# Mutating a nanobody against a heme-binding HmuY-like protein

A tryptophan sits in a loop of the heme-binding HmuY-like protein from Bacteroidota, offering its broad indole ring to a binder. The site around it includes an acidic loop and strands that carry a tyrosine and an arginine. Our binder is a nanobody that meets this surface with its framework and all three binding loops, CDR1, CDR2 and CDR3.

The target sequence: MKLSIYLFTLLLMGTLFVSCDKSDINYENDFDKSYKAWENFKASSQNSYRYMVVFGSWTGYGTETIITVKNGQVTGRSFVGKGFVNGQNTTPTVVEEWTEDESSINTHEKGAAAITLDEIYNKAKTDYLLKRDDARTYFETNNNGMISSCGYTPENCADDCFNGVTIQYIEKL

The starting nanobody: QLQLVESGGGLVQAGGSMRLSCAASRNIDDYIVGWHRQAPGKQRELVAKILRKNPSFADSVKGRFTISRDNTKNTVYLQMNSLKVEDTAVYYCAAFDIAKRINYWGQGTQVTVSS

Predicted structure:
Amino acid sequence: MKLSIYLFTLLLMGTLFVSCDKSDINYENDFDKSYKAWENFKASSQNSYRYMVVFGSWTGYGTETIITVKNGQVTGRSFVGKGFVNGQNTTPTVVEEWTEDESSINTHEKGAAAITLDEIYNKAKTDYLLKRDDARTYFETNNNGMISSCGYTPENCADDCFNGVTIQYIEKL
Amino acid sequence: QLQLVESGGGLVQAGGSMRLSCAASRNIDDYIVGWHRQAPGKQRELVAKILRKNPSFADSVKGRFTISRDNTKNTVYLQMNSLKVEDTAVYYCAAFDIAKRINYWGQGTQVTVSS
Repeated sequence: MKLSIYLFTLLLMGTLFVSCDKSDINYENDFDKSYKAWENFKASSQNSYRYMVVFGSWTGYGTETIITVKNGQVTGRSFVGKGFVNGQNTTPTVVEEWTEDESSINTHEKGAAAITLDEIYNKAKTDYLLKRDDARTYFETNNNGMISSCGYTPENCADDCFNGVTIQYIEKL
Repeated sequence: QLQLVESGGGLVQAGGSMRLSCAASRNIDDYIVGWHRQAPGKQRELVAKILRKNPSFADSVKGRFTISRDNTKNTVYLQMNSLKVEDTAVYYCAAFDIAKRINYWGQGTQVTVSS
């Protein structure tokens, strides 16, 4: 009985040591702090919030997608696309907009993916922040400690090769 | 905010050369930087851009224009050779913050190519 308990304890500690790998991600300490800020916000918001994903490009075309989450489920997207009008000066104008409610989610092809902040944080840890020999990684937490930008670019890219997400705000419903 | 100031524009004869400079008010290492141009009544179009050490060009200027950057001076250069009348436009310096997804534009400098 005692020997079996020690063997079981050693196996659990052994599996913990095997699973305790070197960090696979850049910004690990900053990510952990940001994840705690998200967990606190998730609890205080009752997992009900909206966040705005922004896309900009070096061409000046840009988009804003507001994703609404209620009780951990995406229930809406609002989209605005902005671009330059021919013959106009330097200020982009709205060239497209639409709204989706719970019954019409994903009926438009444009806009940021209809996902939760839980999914964003999972993507950050499992993809965006991974250490890569030939990429530059970005991590910013300007949404009260929560992600404001997270992603990477290949070092050899000459275009806008950002693989990630940029979030302008996160707010309770 | 990032400020961009272009210089070096003006009048040049077809077949001639001109160099544009764009001075940034702070570090631009993590920016896509370059030039767009806009002729009267036309849409603004890409001319050249550079991310870190990797340049890219519009087809209409390949082989004639080169782009470079000096990160110690926060400055980007456009060397324009074999200029054509069709190159006449206002040239705008642009910088794009990759992480924040924000564009910054200069005030523009006129380039006029006479035949």

Residues are numbered sequentially along each chain, with no antibody scheme, so the target's tryptophan is Trp58, its arginine and tyrosine are Arg136 and Tyr138, and its acidic loop includes Glu155, Asp159 and Asp160. Every structure and change in binding here comes from computation, not experiment. Each variant mutates the parent sequence, meaning the best nanobody so far, and is compared with it.

1. Proline in place of Ala99, in CDR3, is predicted to be neutral. Like alanine, proline rests against the target's Tyr138, and the backbone hydrogen bonds to target Ser149 and Thr166 survive. The loop seems to accommodate the rigid ring without profiting from it, and the parent sequence stays as it is.

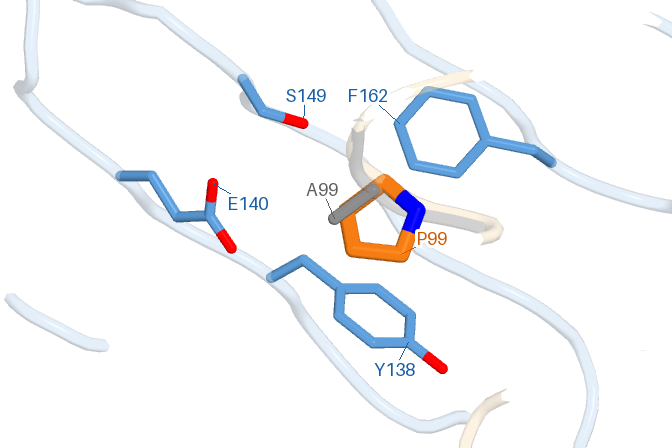
Proline (orange) in place of Ala99 (gray), with the target's Tyr138, Glu140, Ser149 and Phe162 in blue. The close-ups each come from a single predicted structure, whose polar contacts are dashed; the description keeps to bonds found in a majority of the models.

2. With arginine in place of Ile32, in CDR1, the modelled interface deteriorates. Isoleucine touches the target's Trp58 and Asp160, whereas arginine keeps only the tryptophan and forms no salt bridge with the acidic loop. A long, charged side chain probably suits this spot beside the indole less well than a compact, nonpolar one. Ile32 stays.

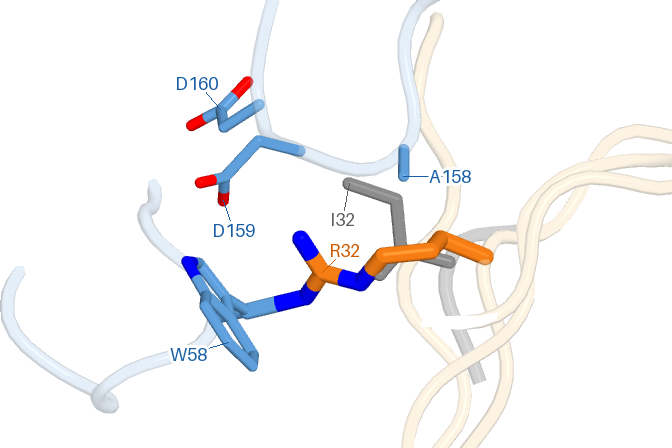
Arginine in place of Ile32, beside the target's Trp58, Asp159 and Asp160.

3. Valine in place of Phe96, valine in place of Ile98 and glutamate in place of Arg101, all in CDR3, give a large predicted loss. The variant cannot be placed reliably on the target, leaving only the old contacts as clues. Phe96 lies along target residues Gly56 to Trp58, Ile98 meets target Tyr138 and Phe162, and Arg101 pairs with target Asp160. Smaller side chains and a reversed charge could both hurt, but their effects cannot be separated. None is kept.

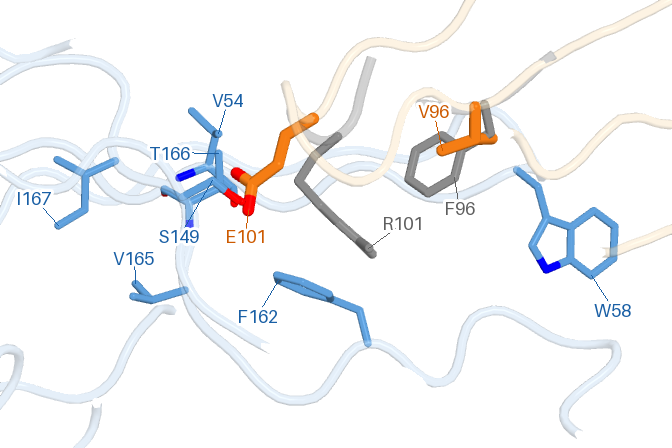
Glutamate in place of Arg101 and valine in place of Phe96, laid onto the parent's pose near target Trp58, Phe162 and Thr166.

4. Leucine in place of Phe96, asparagine in place of Ile98 and alanine in place of Asn103 are together predicted to be neutral. Leucine preserves this CDR3 position's contacts with target Gly56, Ser57 and Trp58. Asn98 only grazes the target's Tyr138 and Phe162, and Ala103 gives up a hydrogen bond to its Ser57 backbone. Gains elsewhere may compensate, including a hydrogen bond from nanobody Asp30 to target Tyr138. The parent sequence is unchanged.

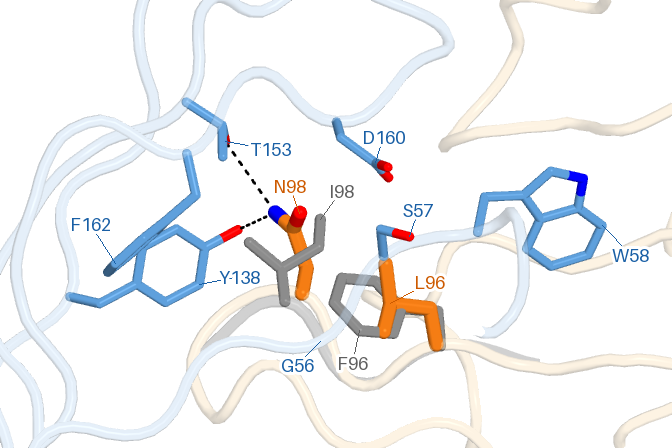
Leucine in place of Phe96 and asparagine in place of Ile98, with target Trp58, Tyr138 and Phe162.

5. Isoleucine in place of Asp30, in CDR1, is predicted to destabilize the complex. Aspartate forms a salt bridge with the target's Arg136 and leans on its Tyr138, while isoleucine finds no lasting partner. Losing that charge pair is the likely cost, and Asp30 remains.

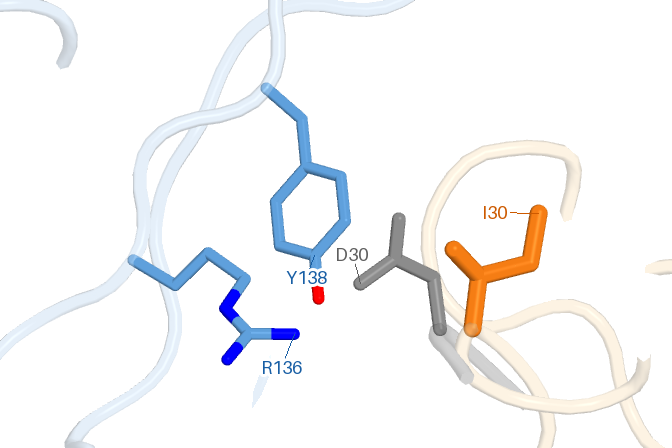
Isoleucine in place of Asp30, near the target's Arg136 and Tyr138.

6. Phenylalanine in place of Arg52, in CDR2, is predicted to be beneficial. The arginine looks well connected, with a salt bridge to target Glu155 and hydrogen bonds to target Thr153 and the Pro154 backbone, but it also holds a positive charge near the target's Arg136. Phenylalanine lies against Arg136, Thr153 and Glu155 with no charge at all. Relieving the repulsion while still covering the surface plausibly outweighs the lost polar bonds. This variant becomes the parent sequence.

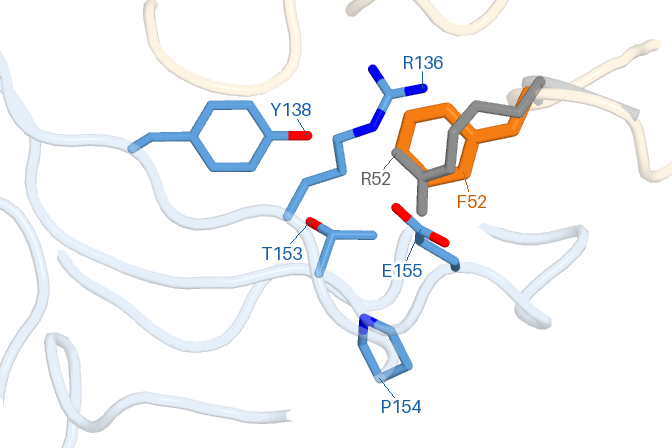
Phenylalanine in place of Arg52, with the target's Arg136, Thr153 and Glu155.

7. A variant with phenylalanine in place of Asp29, leucine in place of Ile32 and tyrosine in place of Phe96 is predicted to bind worse. In CDR1, Phe29 makes fuller contact with target Arg136, and Leu32 trades target Asp160 for Asp159. In CDR3, Tyr96 adds hydrogen bonds to the target's Asp160 and Gly56 backbone. These apparent gains do not explain the result, though nanobody Ile98 does slip off target Tyr138. No single mutation can be blamed, and all three are dropped.

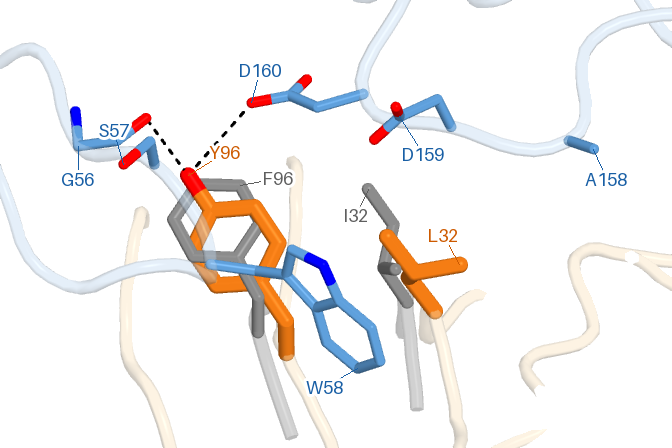
Tyrosine in place of Phe96 and leucine in place of Ile32, with target Gly56, Trp58, Asp159 and Asp160.

8. Glutamate in place of Phe96 is predicted to be deleterious. The ring's packing along target Gly56, Ser57 and Trp58 gives way to a hydrogen bond with the Trp58 backbone, and a negative charge arrives near target Asp160. Lost nonpolar contact and repulsion probably both contribute. The parent sequence keeps phenylalanine.

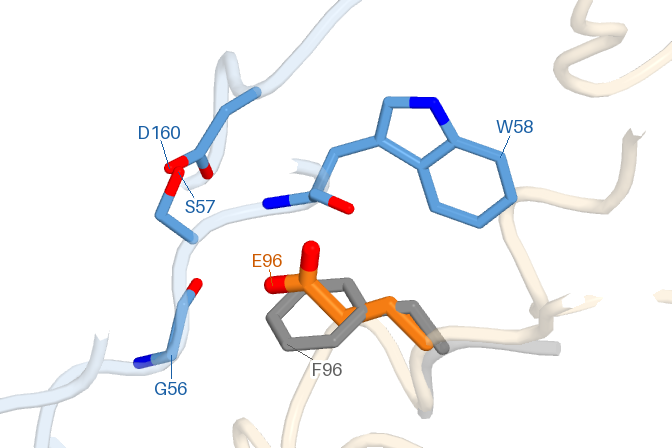
Glutamate in place of Phe96, beside the target's Gly56, Ser57, Trp58 and Asp160.

9. Lysine in place of Phe52 brings a large predicted loss. Positive charge returns beside the target's Arg136, this time with neither phenylalanine's packing nor the polar bonds of the original arginine. Nanobody Asn54 also loses its hydrogen bond to the target's Glu155 backbone. This supports the idea that a cation is costly here, and Phe52 stays.

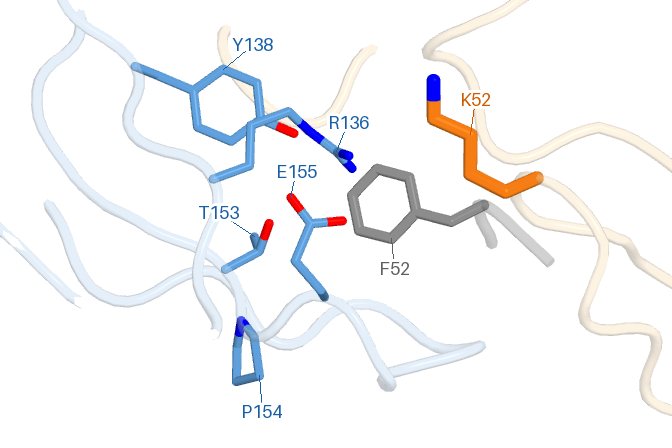
Lysine in place of Phe52, with the target's Arg136, Thr153 and Glu155.

10. With isoleucine in place of Lys49, in CDR2, the nanobody is predicted to bind far worse. Lysine does two jobs, lying against the target's Trp58 and forming a salt bridge with its Asp159. Isoleucine is shorter and cannot supply the charge, a plausible cause, although the variant yields no trustworthy structure to check. Lys49 is retained.

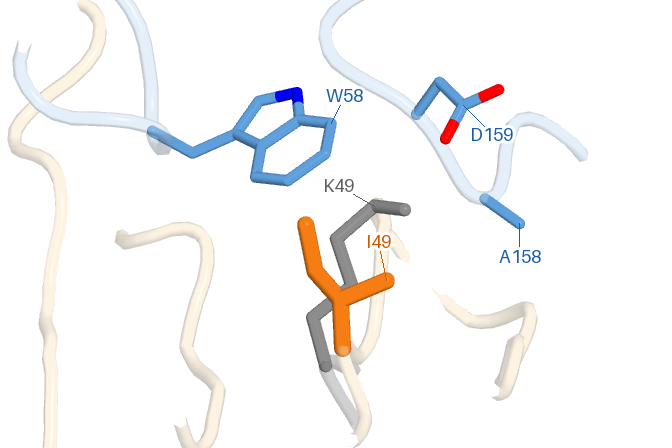
Isoleucine in place of Lys49, laid onto the parent's pose beside target Trp58, Ala158 and Asp159.

11. Valine in place of Ile32 leaves predicted binding about the same. The smaller side chain still reaches target Trp58 but no longer touches Asp160. Arginine loses that same contact in variant 2, which suggests that its penalty comes from bulk or charge instead. The parent sequence keeps isoleucine.

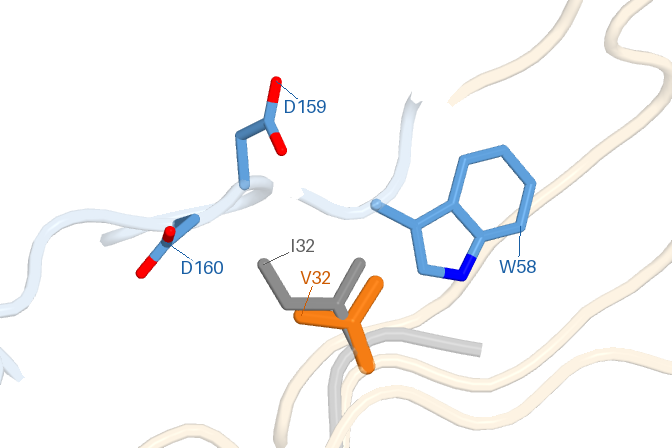
Valine in place of Ile32, near the target's Trp58, Asp159 and Asp160.

12. Tyrosine in place of Asn54, in CDR2, is predicted to destabilize the complex. Asparagine's small amide makes hydrogen bonds to the target backbone at Glu155 and Cys157. Tyrosine still touches the target's Asn156 and Ala158 but loses those bonds, so a bulky ring seems a poor substitute for a well-placed polar group. Asn54 remains.

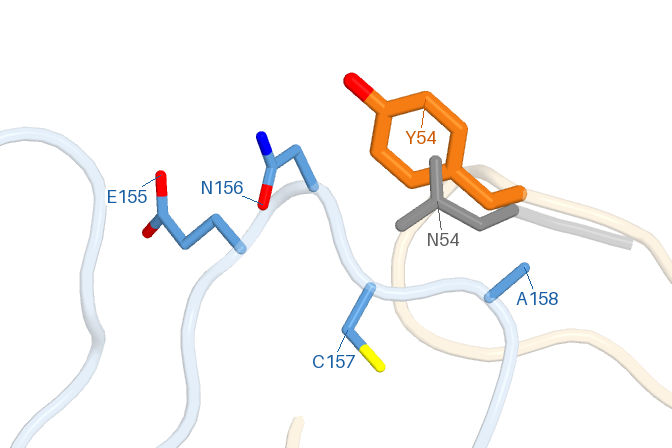
Tyrosine in place of Asn54, along target residues Glu155 to Ala158.

13. Alanine in place of Asn103, now on its own, is predicted to be neutral. The hydrogen bond from CDR3 to the target's Ser57 backbone disappears, leaving only a glancing contact. Unlike the bonds made by nanobody Asn54, it appears to add little, perhaps because water serves about as well. The mutation is not carried forward.

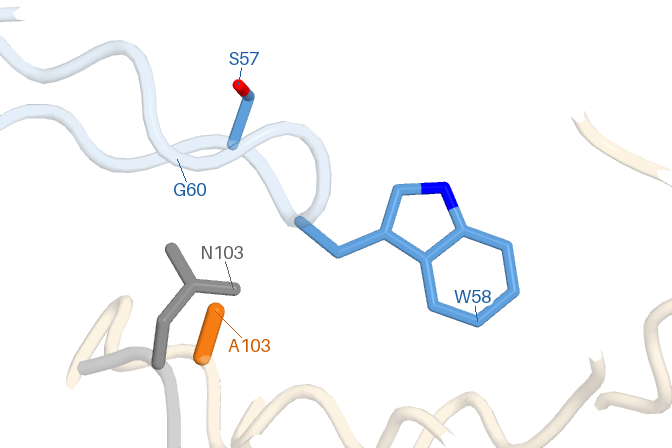
Alanine in place of Asn103, with the target's Ser57, Trp58 and Gly60.

14. With valine in place of Leu51, in CDR2, the modelled interface improves. Leucine touches the target's Cys157, whereas valine settles against Ala158 and Asp159 in the same loop. Nanobody Asp30 also gains a hydrogen bond to target Tyr138, though that bond appears in neutral and deleterious variants too. The shorter, branched side chain may simply fit the loop better. Val51 joins Phe52 in the parent sequence.

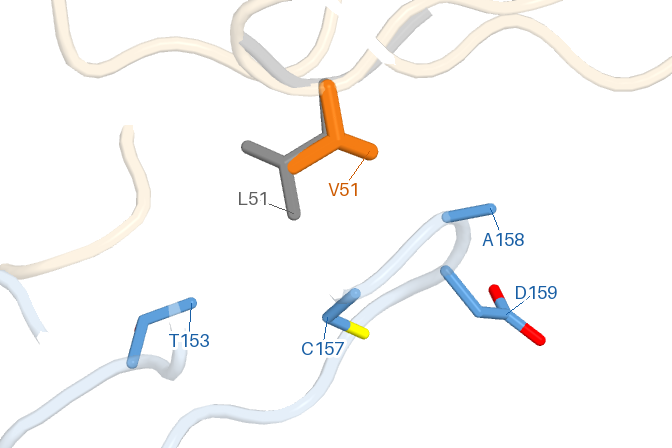
Valine in place of Leu51, beside the target's Cys157, Ala158 and Asp159.

15. Leucine in place of Ile98, in CDR3, is predicted to be strongly deleterious. Isoleucine nestles against the target's Tyr138 and Phe162, while its differently branched isomer only brushes them. Shape may matter, but asparagine loosens the same contacts in variant 4 with no net penalty, albeit alongside other mutations. The contacts alone therefore do not explain so large a loss. Ile98 stays.

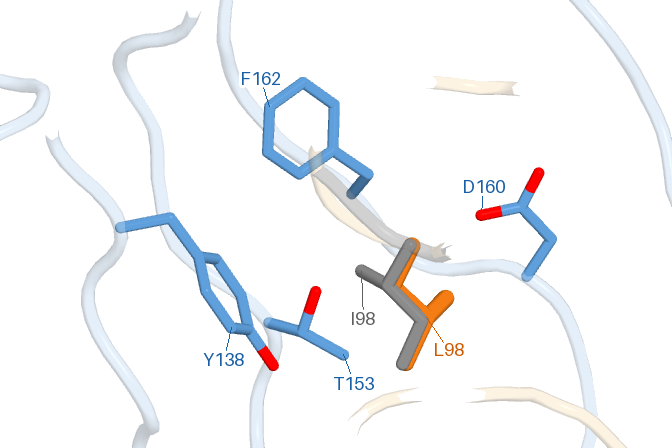
Leucine in place of Ile98, with the target's Tyr138, Thr153, Asp160 and Phe162.

16. Glutamate in place of Asp29, in CDR1, makes no appreciable difference to predicted binding. Aspartate engages the target's Arg136 through a backbone hydrogen bond, and the longer glutamate lies against it and forms a salt bridge. The cost of desolvating and ordering a flexible side chain may cancel the attraction. The parent sequence is unchanged.

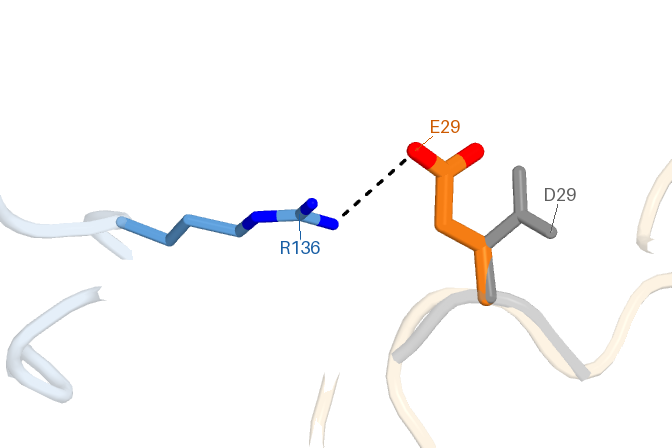
Glutamate in place of Asp29, near the target's Arg136.

17. Tryptophan in place of Arg101, in CDR3, is predicted to destabilize the complex severely. On the target, arginine pairs with Asp160, donates a hydrogen bond to the Gly56 backbone and rests on Phe162 and Thr166. No dependable bound arrangement emerges for the variant, but a rigid, uncharged indole seems unlikely to reproduce that combination. Arg101 is kept.

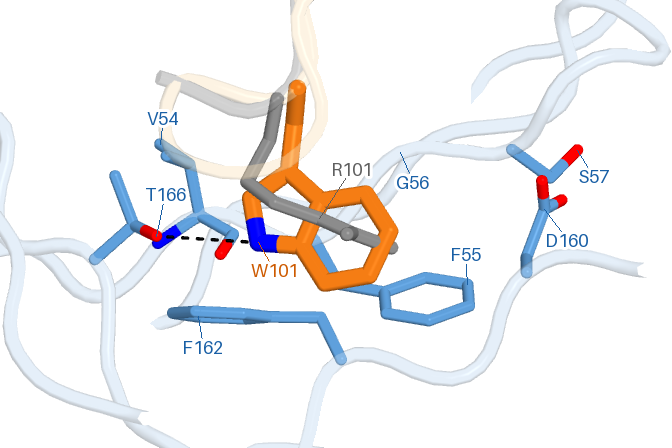
Tryptophan in place of Arg101, with the target's Gly56, Asp160, Phe162 and Thr166.

18. Glutamate in place of Asp29, leucine in place of Phe96 and proline in place of Ala99 together give a predicted gain. Glu29 trades a backbone hydrogen bond for a salt bridge with target Arg136. Leu96 keeps target Trp58 but leaves Gly56 and Ser57, and Pro99 holds target Tyr138 and Thr166 but loses the bond to Ser149. Elsewhere, framework His36 gains a hydrogen bond to target Trp58, and nanobody Arg101 reaches target Phe55. Glu29 and Pro99 are each neutral alone and Leu96 is never tested singly, so the credit belongs to the set. All three are carried forward.

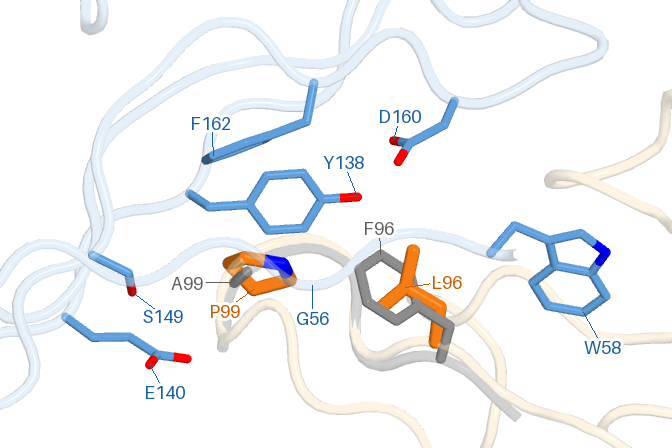
Proline in place of Ala99 and leucine in place of Phe96, with target Trp58, Tyr138 and Ser149.

Variant 18 is the best design overall. It differs from the start by Glu29, Val51, Phe52, Leu96 and Pro99, has a confidently modelled interface, and is predicted to bind far better than the starting nanobody.

Its sequence: QLQLVESGGGLVQAGGSMRLSCAASRNIEDYIVGWHRQAPGKQRELVAKIVFKNPSFADSVKGRFTISRDNTKNTVYLQMNSLKVEDTAVYYCAALDIPKRINYWGQGTQVTVSS

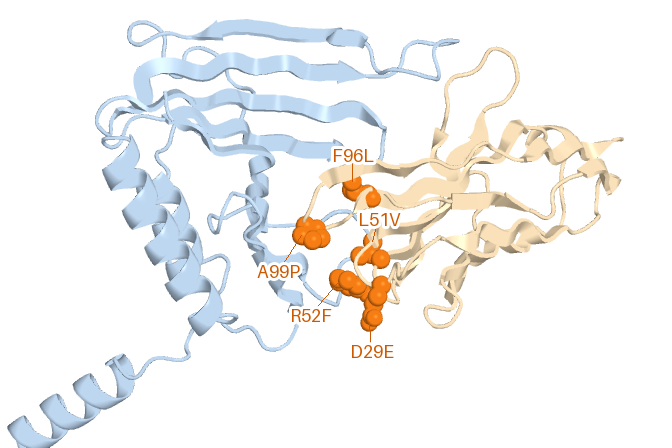
The final complex, with the target in pale blue, the nanobody in pale orange and the side chains that differ from the start as orange spheres.

What does this target want from a binder? Around its Trp58, the predictions favor nonpolar contact: isoleucine or valine at nanobody position 32, and leucine or phenylalanine at 96. They also favor matched charges, with nanobody Lys49 and Arg101 facing target Asp159 and Asp160, and nanobody Asp30 facing target Arg136. In CDR2 they prefer a compact valine at 51, an uncharged ring at 52 and an asparagine at 54 to bond with the acidic loop's backbone. Isoleucine is the best-supported choice at 98, against the target's Tyr138 and Phe162, while nanobody positions 29, 99 and 103 allow some latitude.

The predictions disfavor positive charge at nanobody positions 32 and 52, negative charge at 96, tyrosine at 54 and leucine at 98. They also argue against trading the salt bridges of Asp30, Lys49 or Arg101 for hydrophobic bulk. On this mixed surface, a charged side chain is expected to serve best where it meets an opposite charge without also approaching a like one.